Student: The target is a type II HSP40 co-chaperone from Saccharomyces cerevisiae: SVKETKLYDLLGVSPSANEQELKKGYRKAALKYHPDKPTGDTEKFKEISEAFEILNDPQKREIYDQYGLEAARSGGPSFGP

The starting nanobody, numbered sequentially along its chain, is: QVQLQESGGGLVQPGGSLRLSCAASGSISRFNSMGWYRQTPGNQRELVATILSLGFTDYADSLKGRFTISRENAENTVYLQMNSLKPEDTAIYYCKYIGLDPGFEEYDYWGQGTQVTVSS

Co-folded model of the target and the binder:
Amino acid sequence: SVKETKLYDLLGVSPSANEQELKKGYRKAALKYHPDKPTGDTEKFKEISEAFEILNDPQKREIYDQYGLEAARSGGPSFGP
Amino acid sequence: QVQLQESGGGLVQPGGSLRLSCAASGSISRFNSMGWYRQTPGNQRELVATILSLGFTDYADSLKGRFTISRENAENTVYLQMNSLKPEDTAIYYCKYIGLDPGFEEYDYWGQGTQVTVSS
Repeated sequence: SVKETKLYDLLGVSPSANEQELKKGYRKAALKYHPDKPTGDTEKFKEISEAFEILNDPQKREIYDQYGLEAARSGGPSFGP
Repeated sequence: QVQLQESGGGLVQPGGSLRLSCAASGSISRFNSMGWYRQTPGNQRELVATILSLGFTDYADSLKGRFTISRENAENTVYLQMNSLKPEDTAIYYCKYIGLDPGFEEYDYWGQGTQVTVSS
């Protein structure tokens, strides 16, 4: 199981999605929310692009699945002083 | 900063073809969208075609089949192949770049525009 599903939900895919399903989800979401389309949404476009960057990279995806979004953004679990 | 260099416009007879290019340089983001827009006098710029950095394309419904957008990622250059041109395609064609910085904040740039004239 995964810690959270936000990024998968943004792409409209299952947490078990394979590489092809991730690319399909990204295509659909990125084009739908493209800023210059009638259905566009700059915030969604930003979030969808980040979601794909994290989930399409096996290392970042593993970190996201185990530790969540903040950890995936920083490259691993956060260990503050 | 992103700079856009457009080329390829000109005068063409109906039924002819033109290929527009737009080269993007500078701090090119990994996730970006480039596209072509056109504007006739007295009207708003309208989307012609867009292409994401991963190669996914979308087109205005009325232009499907005649126009093809493509990109060369190694050179950050997009092309618009315009076939079967009609007088109503006469317009200034603008390239637009939409990028996301490392913090995923959106920014955009417009080209200067290139004139396409289809004269019967």

Tutor: All the structures and binding outcomes here are computed predictions rather than measurements.

Student: What happens with leucine in place of the binder's Arg30, in CDR1?

Tutor: The modelled interaction gets weaker. Arg30 forms a salt bridge with Glu53 on a target helix, which uncharged leucine cannot do. That may be the cost, but the variant has no reliable pose to check it against. Arg30 stays.

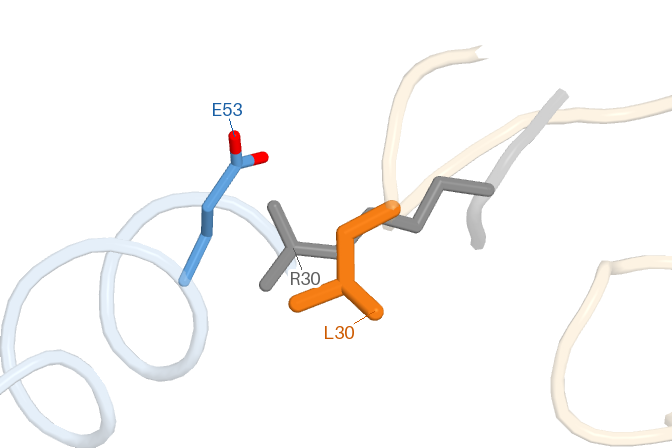
Leucine (orange) in place of the binder's Arg30 (gray), with the target's Glu53 in blue. Each close-up shows one of several predicted models, with close polar atoms joined by dashes; the description keeps to bonds found in a majority of the models.

Student: And phenylalanine in place of Thr50, in CDR2?

Tutor: That makes the modelled interaction much stronger. Threonine hydrogen-bonds to the target's His34, whereas phenylalanine lies against Leu31, His34 and Lys37, spanning a helix and the loop after it. Covering that surface with a broad ring seems to be worth more than the hydrogen bond. This variant becomes the working design.

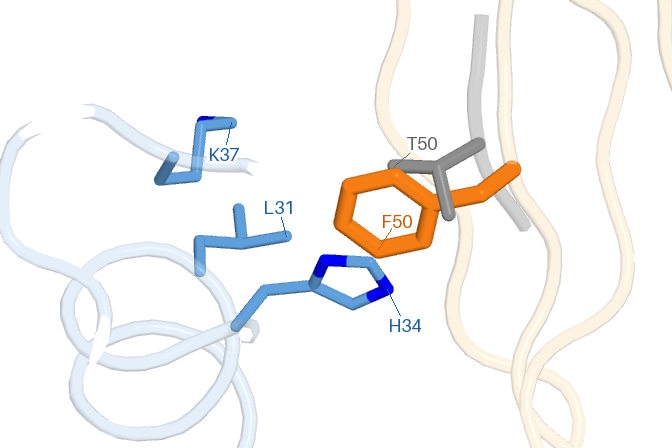
Phenylalanine in place of Thr50, with the target's Leu31, His34 and Lys37.

Student: What about tyrosine in place of Asp58, also in CDR2?

Tutor: The modelled interaction is about the same. Aspartate pairs with the charge of the target's Lys37, while tyrosine rests against that lysine. One kind of contact apparently makes up for the other, and the working design keeps Asp58.

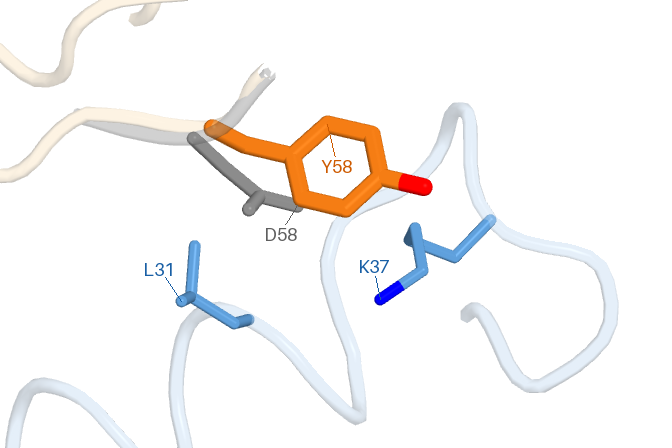
Tyrosine in place of Asp58, with the target's Leu31 and Lys37.

Student: How does methionine in place of Phe31, in CDR1, fare?

Tutor: It weakens the modelled interaction. Phe31 sits against the target's Ser49 and Glu53, and methionine meets Tyr26 instead. The binder's Leu47 and Pro102 gain contacts, but its Glu106 loses a hydrogen bond to the target's Thr42. A flexible chain may cover this helix less well than a flat ring, so Phe31 remains.

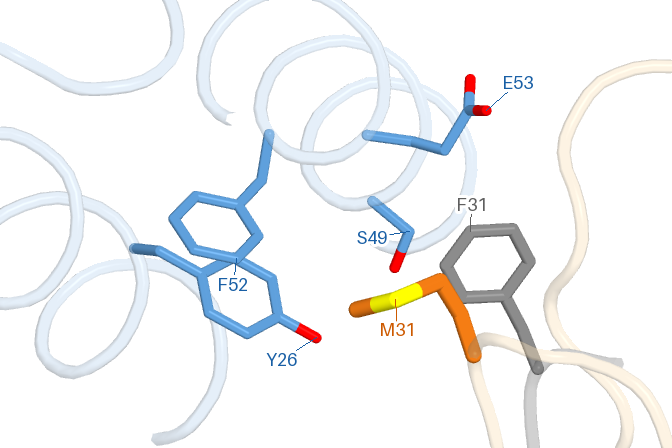
Methionine in place of Phe31, with the target's Tyr26, Ser49, Phe52 and Glu53.

Student: And arginine in place of Phe31?

Tutor: Again the modelled interaction is weaker. Arginine touches the target's Ser49 and Glu50 and forms a salt bridge with Glu53, but the binder's Glu106 comes away from the target's Thr42. Even a complementary charge seems a poor substitute for the ring, which is retained.

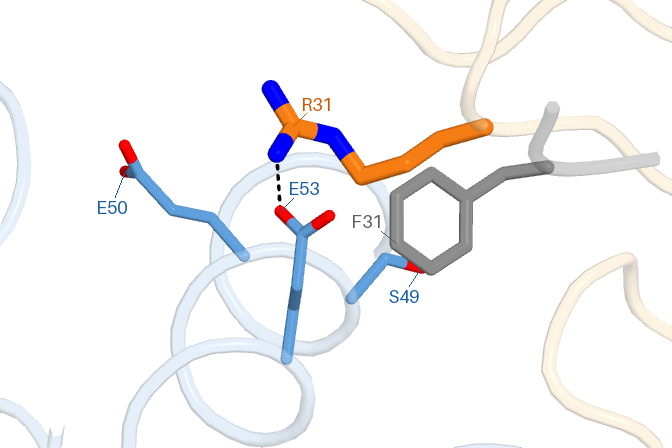
Arginine in place of Phe31, with the target's Ser49, Glu50 and Glu53.

Student: What does methionine in place of Ser33, in CDR1, do?

Tutor: The modelled interaction becomes far weaker. Serine nestles against the target's His34 and hydrogen-bonds to it. Methionine is longer and lacks the hydroxyl, either of which could matter, though its placement is too uncertain to say. Ser33 stays.

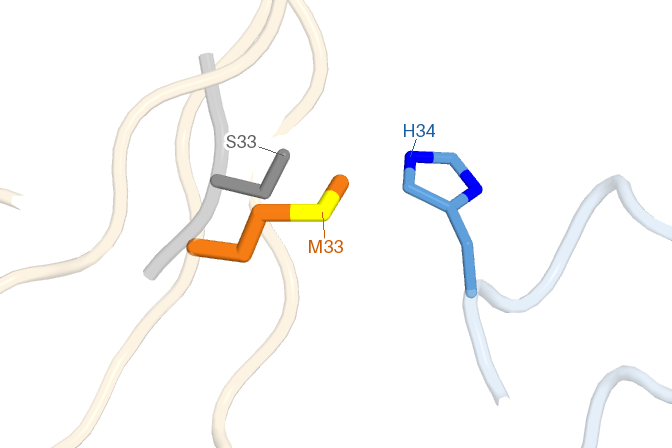
Methionine in place of Ser33, with the target's His34.

Student: Suppose we have tyrosine in place of Arg30.

Tutor: There is little change in the modelled interaction, and Arg30 is kept. The salt bridge to the target's Glu53 disappears, and tyrosine finds no lasting contact. The bridge therefore looks dispensable, and its loss alone cannot explain the leucine result.

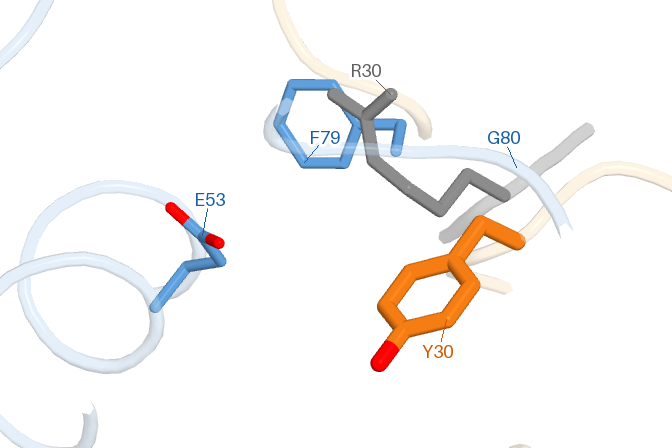
Tyrosine in place of Arg30, with the target's Glu53, Phe79 and Gly80.

Student: In CDR3, what about aspartate in place of Glu105?

Tutor: The modelled interaction holds about level. Either acid only grazes the target's Lys46, so shortening the side chain probably gives up little. The binder's Pro102 gains a contact with the target's Ser49, without evident benefit. Glu105 remains.

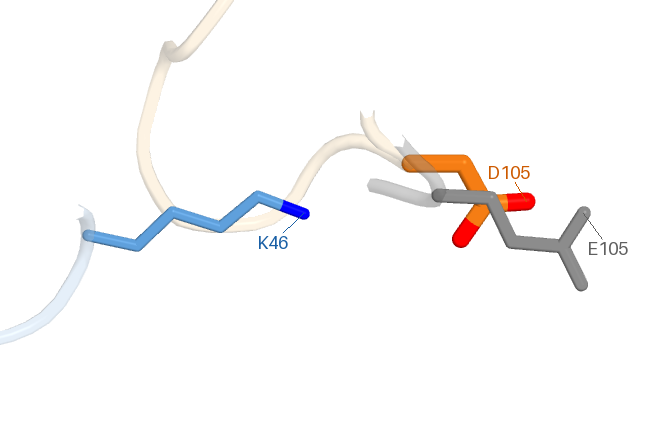
Aspartate in place of Glu105, with the target's Lys46.

Student: And phenylalanine in place of Ile98, in the same loop?

Tutor: This swap strengthens the modelled interaction. Isoleucine touches the target's Pro35, and the larger ring reaches Phe45 as well, plausibly filling out a hydrophobic patch. The binder's Phe31 also gains contacts with the target's Tyr26 and Phe52, as does the binder's Phe56 with Leu31, although hydrogen bonds to the target's Lys46 and Thr42 are lost. Phe98 joins the working design.

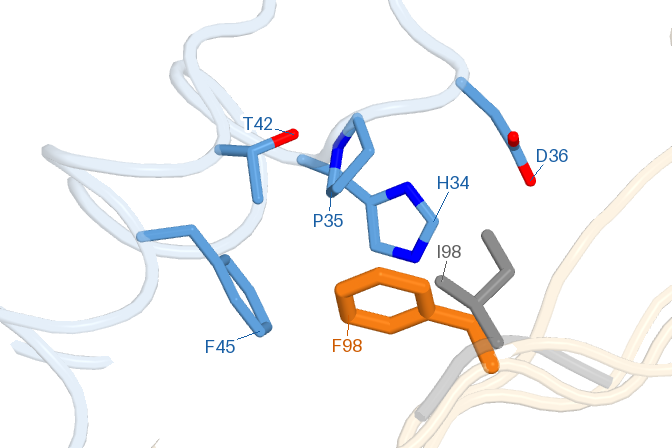
Phenylalanine in place of Ile98, with target residues including Pro35 and Phe45.

Student: What happens now with threonine in place of Phe50?

Tutor: The modelled interaction gets much weaker. The ring's packing against the target's Leu31, His34 and Lys37 gives way to faint contact with His34 and Asp36. The binder's Leu52 picks up a contact with His34, but apparently cannot compensate. Phe50 stays.

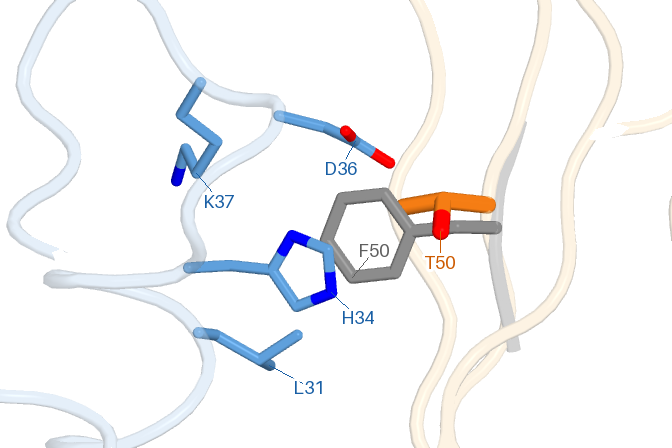
Threonine in place of Phe50, with the target's Leu31, His34, Asp36 and Lys37.

Student: How about aspartate in place of Glu105, with Phe98 present?

Tutor: It leaves the modelled interaction essentially unchanged. In this working design Glu105 does form a salt bridge with the target's Lys46, which the shorter aspartate hardly reaches. That suggests the bridge contributes little, and the swap is not carried forward.

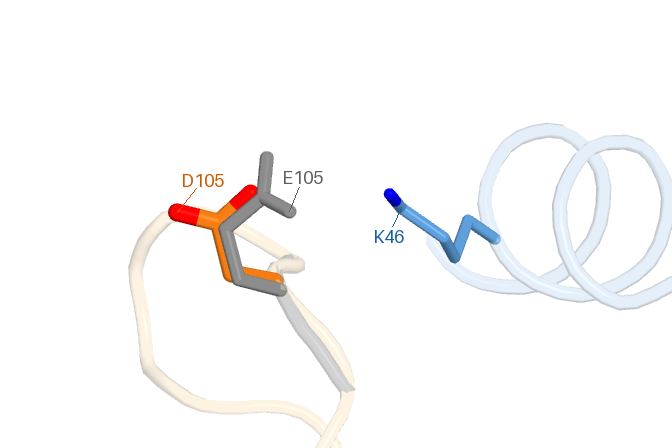
Aspartate in place of Glu105, with the target's Lys46.

Student: What comes of methionine in place of Leu52, in CDR2?

Tutor: A stronger modelled interaction. Leucine only brushes the target's Ala30, Leu31, His34 and Phe45, while methionine settles against Tyr26, Ala30, His34 and Phe45. Its longer, unbranched chain probably reaches further among those rings. The working design takes on Met52.

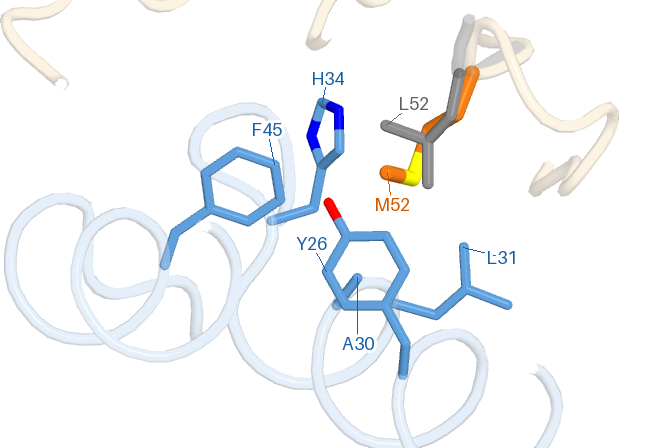
Methionine in place of Leu52, with the target's Tyr26, Ala30, Leu31, His34 and Phe45.

Student: And aspartate in place of Phe104, in CDR3?

Tutor: The modelled interaction weakens sharply. Phe104 lies along the target's Ser49, Glu50 and Glu53, whereas aspartate makes only a backbone hydrogen bond with Lys46. The binder's Phe31 also loses contact with the target's Tyr26 and Ser49. Removing the ring and bringing a negative charge toward an acidic stretch of helix could both contribute. Phe104 is kept.

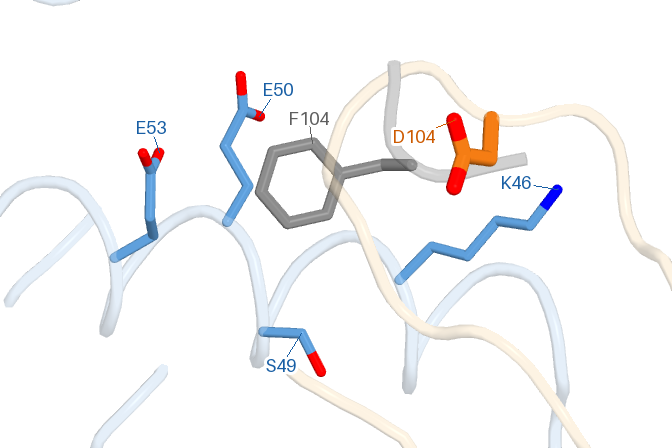
Aspartate in place of Phe104, with the target's Lys46, Ser49, Glu50 and Glu53.

Student: What about serine in place of Phe50?

Tutor: The modelled interaction is far weaker, so Phe50 remains. The ring now covers the target's Leu31, His34, Asp36 and Lys37. Serine is presumably too small to do so, although this variant gives no dependable structure to inspect.

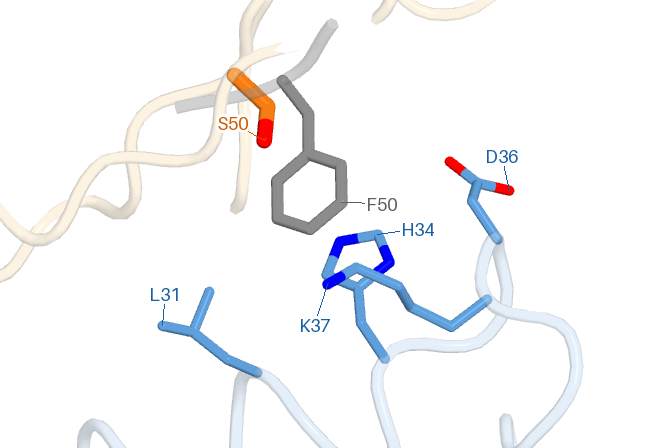
Serine in place of Phe50, with the target's Leu31, His34, Asp36 and Lys37.

Student: And serine in place of Glu106, in CDR3?

Tutor: That hardly moves the modelled interaction. Glutamate touches the target's Thr42 and forms a salt bridge with Lys46, but also sits near the like charge of Glu43. Serine merely skims Thr42 and Lys46, so an attraction and a repulsion may vanish together. Glu106 stays.

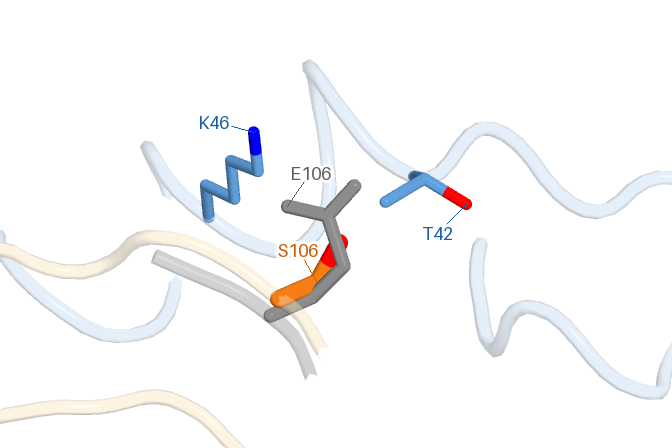
Serine in place of Glu106, with the target's Thr42 and Lys46.

Student: How does leucine in place of Ser33 turn out?

Tutor: It greatly weakens the modelled interaction. Leucine touches the target's His34 and Phe45 but gives up serine's hydrogen bond to His34. The binder's Phe50 also loses the target's Asp36 and Lys37, and Met52 loses His34, as though the extra bulk were displacing its neighbours. Ser33 is retained.

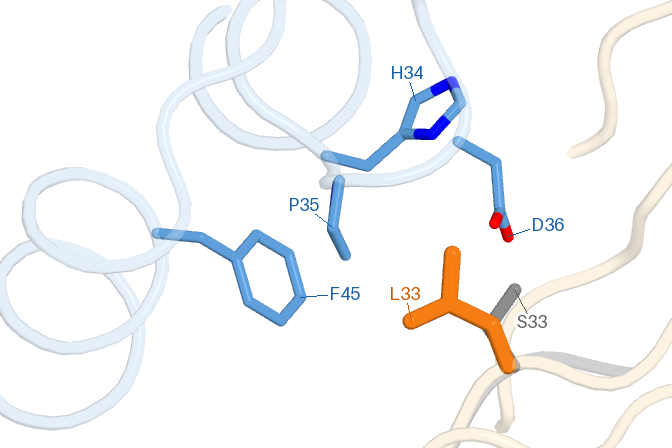
Leucine in place of Ser33, with the target's His34, Pro35, Asp36 and Phe45.

Student: With Met52 present, what does threonine in place of Phe50 do?

Tutor: Once more the modelled interaction is much weaker. Threonine just grazes the target's His34 and Asp36, where phenylalanine packs against both, plus Leu31 and Lys37. Met52 does not appear to make the ring any less necessary, and the working design keeps it.

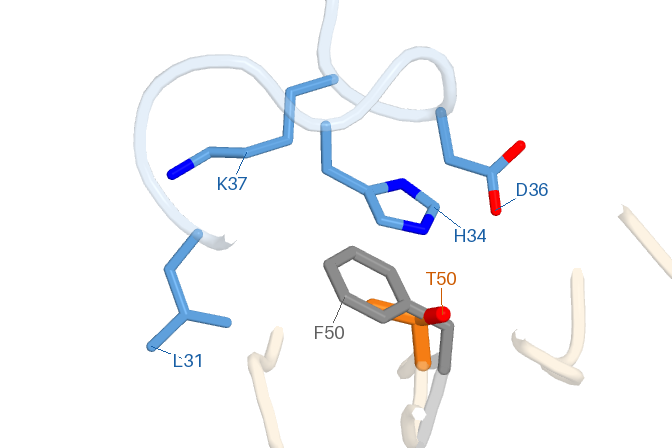
Threonine in place of Phe50, with the target's Leu31, His34, Asp36 and Lys37.

Student: And glycine in place of Ser33?

Tutor: The modelled interaction gets far weaker, and Ser33 stays. The pose is uncertain, but glycine has no side chain to touch or hydrogen-bond to the target's His34. Since smaller and larger residues both fare badly, crowding cannot be the whole explanation. The missing hydroxyl is a likely common cause.

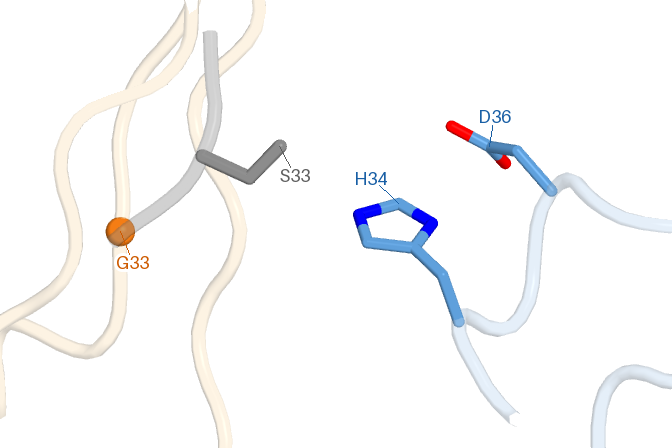
Glycine in place of Ser33, with the target's His34 and Asp36.

Student: What about phenylalanine in place of Leu54, in CDR2?

Tutor: The modelled interaction is much the same. Both side chains rest on the target's Tyr26, and phenylalanine reaches Phe52 too. The contacts don't explain why that brings no gain. Leu54 is kept.

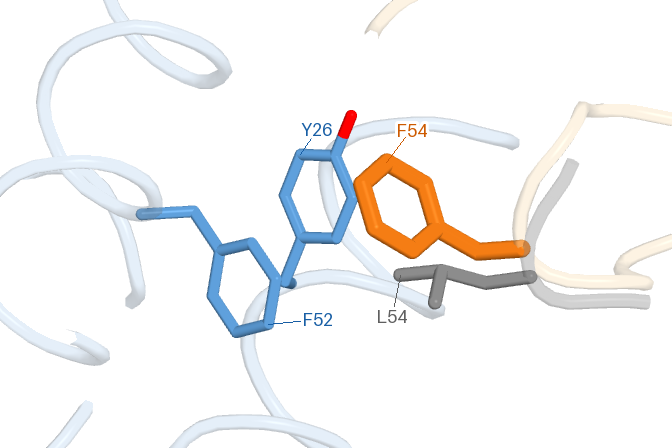
Phenylalanine in place of Leu54, with the target's Tyr26 and Phe52.

Student: Which design comes out best overall?

Tutor: The one with phenylalanine in place of Thr50, methionine in place of Leu52 and phenylalanine in place of Ile98. Its modelled interaction is much stronger than the starting nanobody's, and its interface is predicted with moderate confidence.

Its sequence is: QVQLQESGGGLVQPGGSLRLSCAASGSISRFNSMGWYRQTPGNQRELVAFIMSLGFTDYADSLKGRFTISRENAENTVYLQMNSLKPEDTAIYYCKYFGLDPGFEEYDYWGQGTQVTVSS

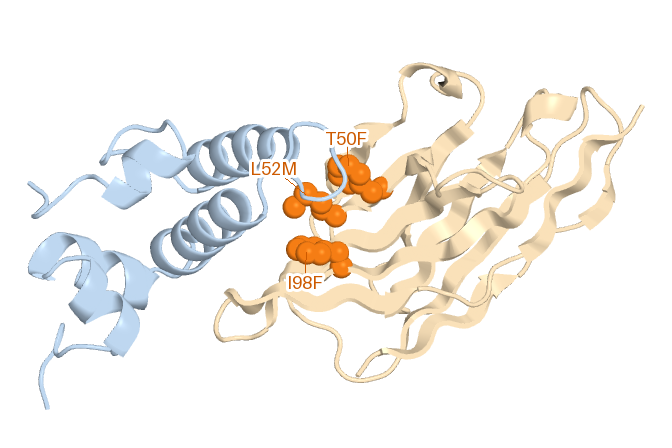
The whole final complex, with the target pale blue, the binder pale orange and the side chains that differ from the start as orange spheres.

Student: So what does this target want from a binder?

Tutor: The predictions favor large hydrophobic side chains around the target's loop from His34 to Lys37 and its flanking helices. On the binder, that means phenylalanine at 50 to cover the loop, methionine at 52 to reach among Tyr26, His34 and Phe45, and phenylalanine at 98 against Pro35 and Phe45. Amid these they favor a small serine at 33, hydrogen-bonded to His34. They also favor keeping the binder's Phe31 and Phe104 along the target helix bearing Ser49 and Glu53.

The swaps to avoid, by these predictions, are small polar residues at binder position 50, glycine or bulky aliphatic residues at 33, methionine or arginine at 31, aspartate at 104 and leucine at 30. The salt bridges from positions 30, 58, 105 and 106 can each be given up with little predicted change, depending on the replacement, so close packing and the serine's hydrogen bond appear to matter more than any one of those charge pairs.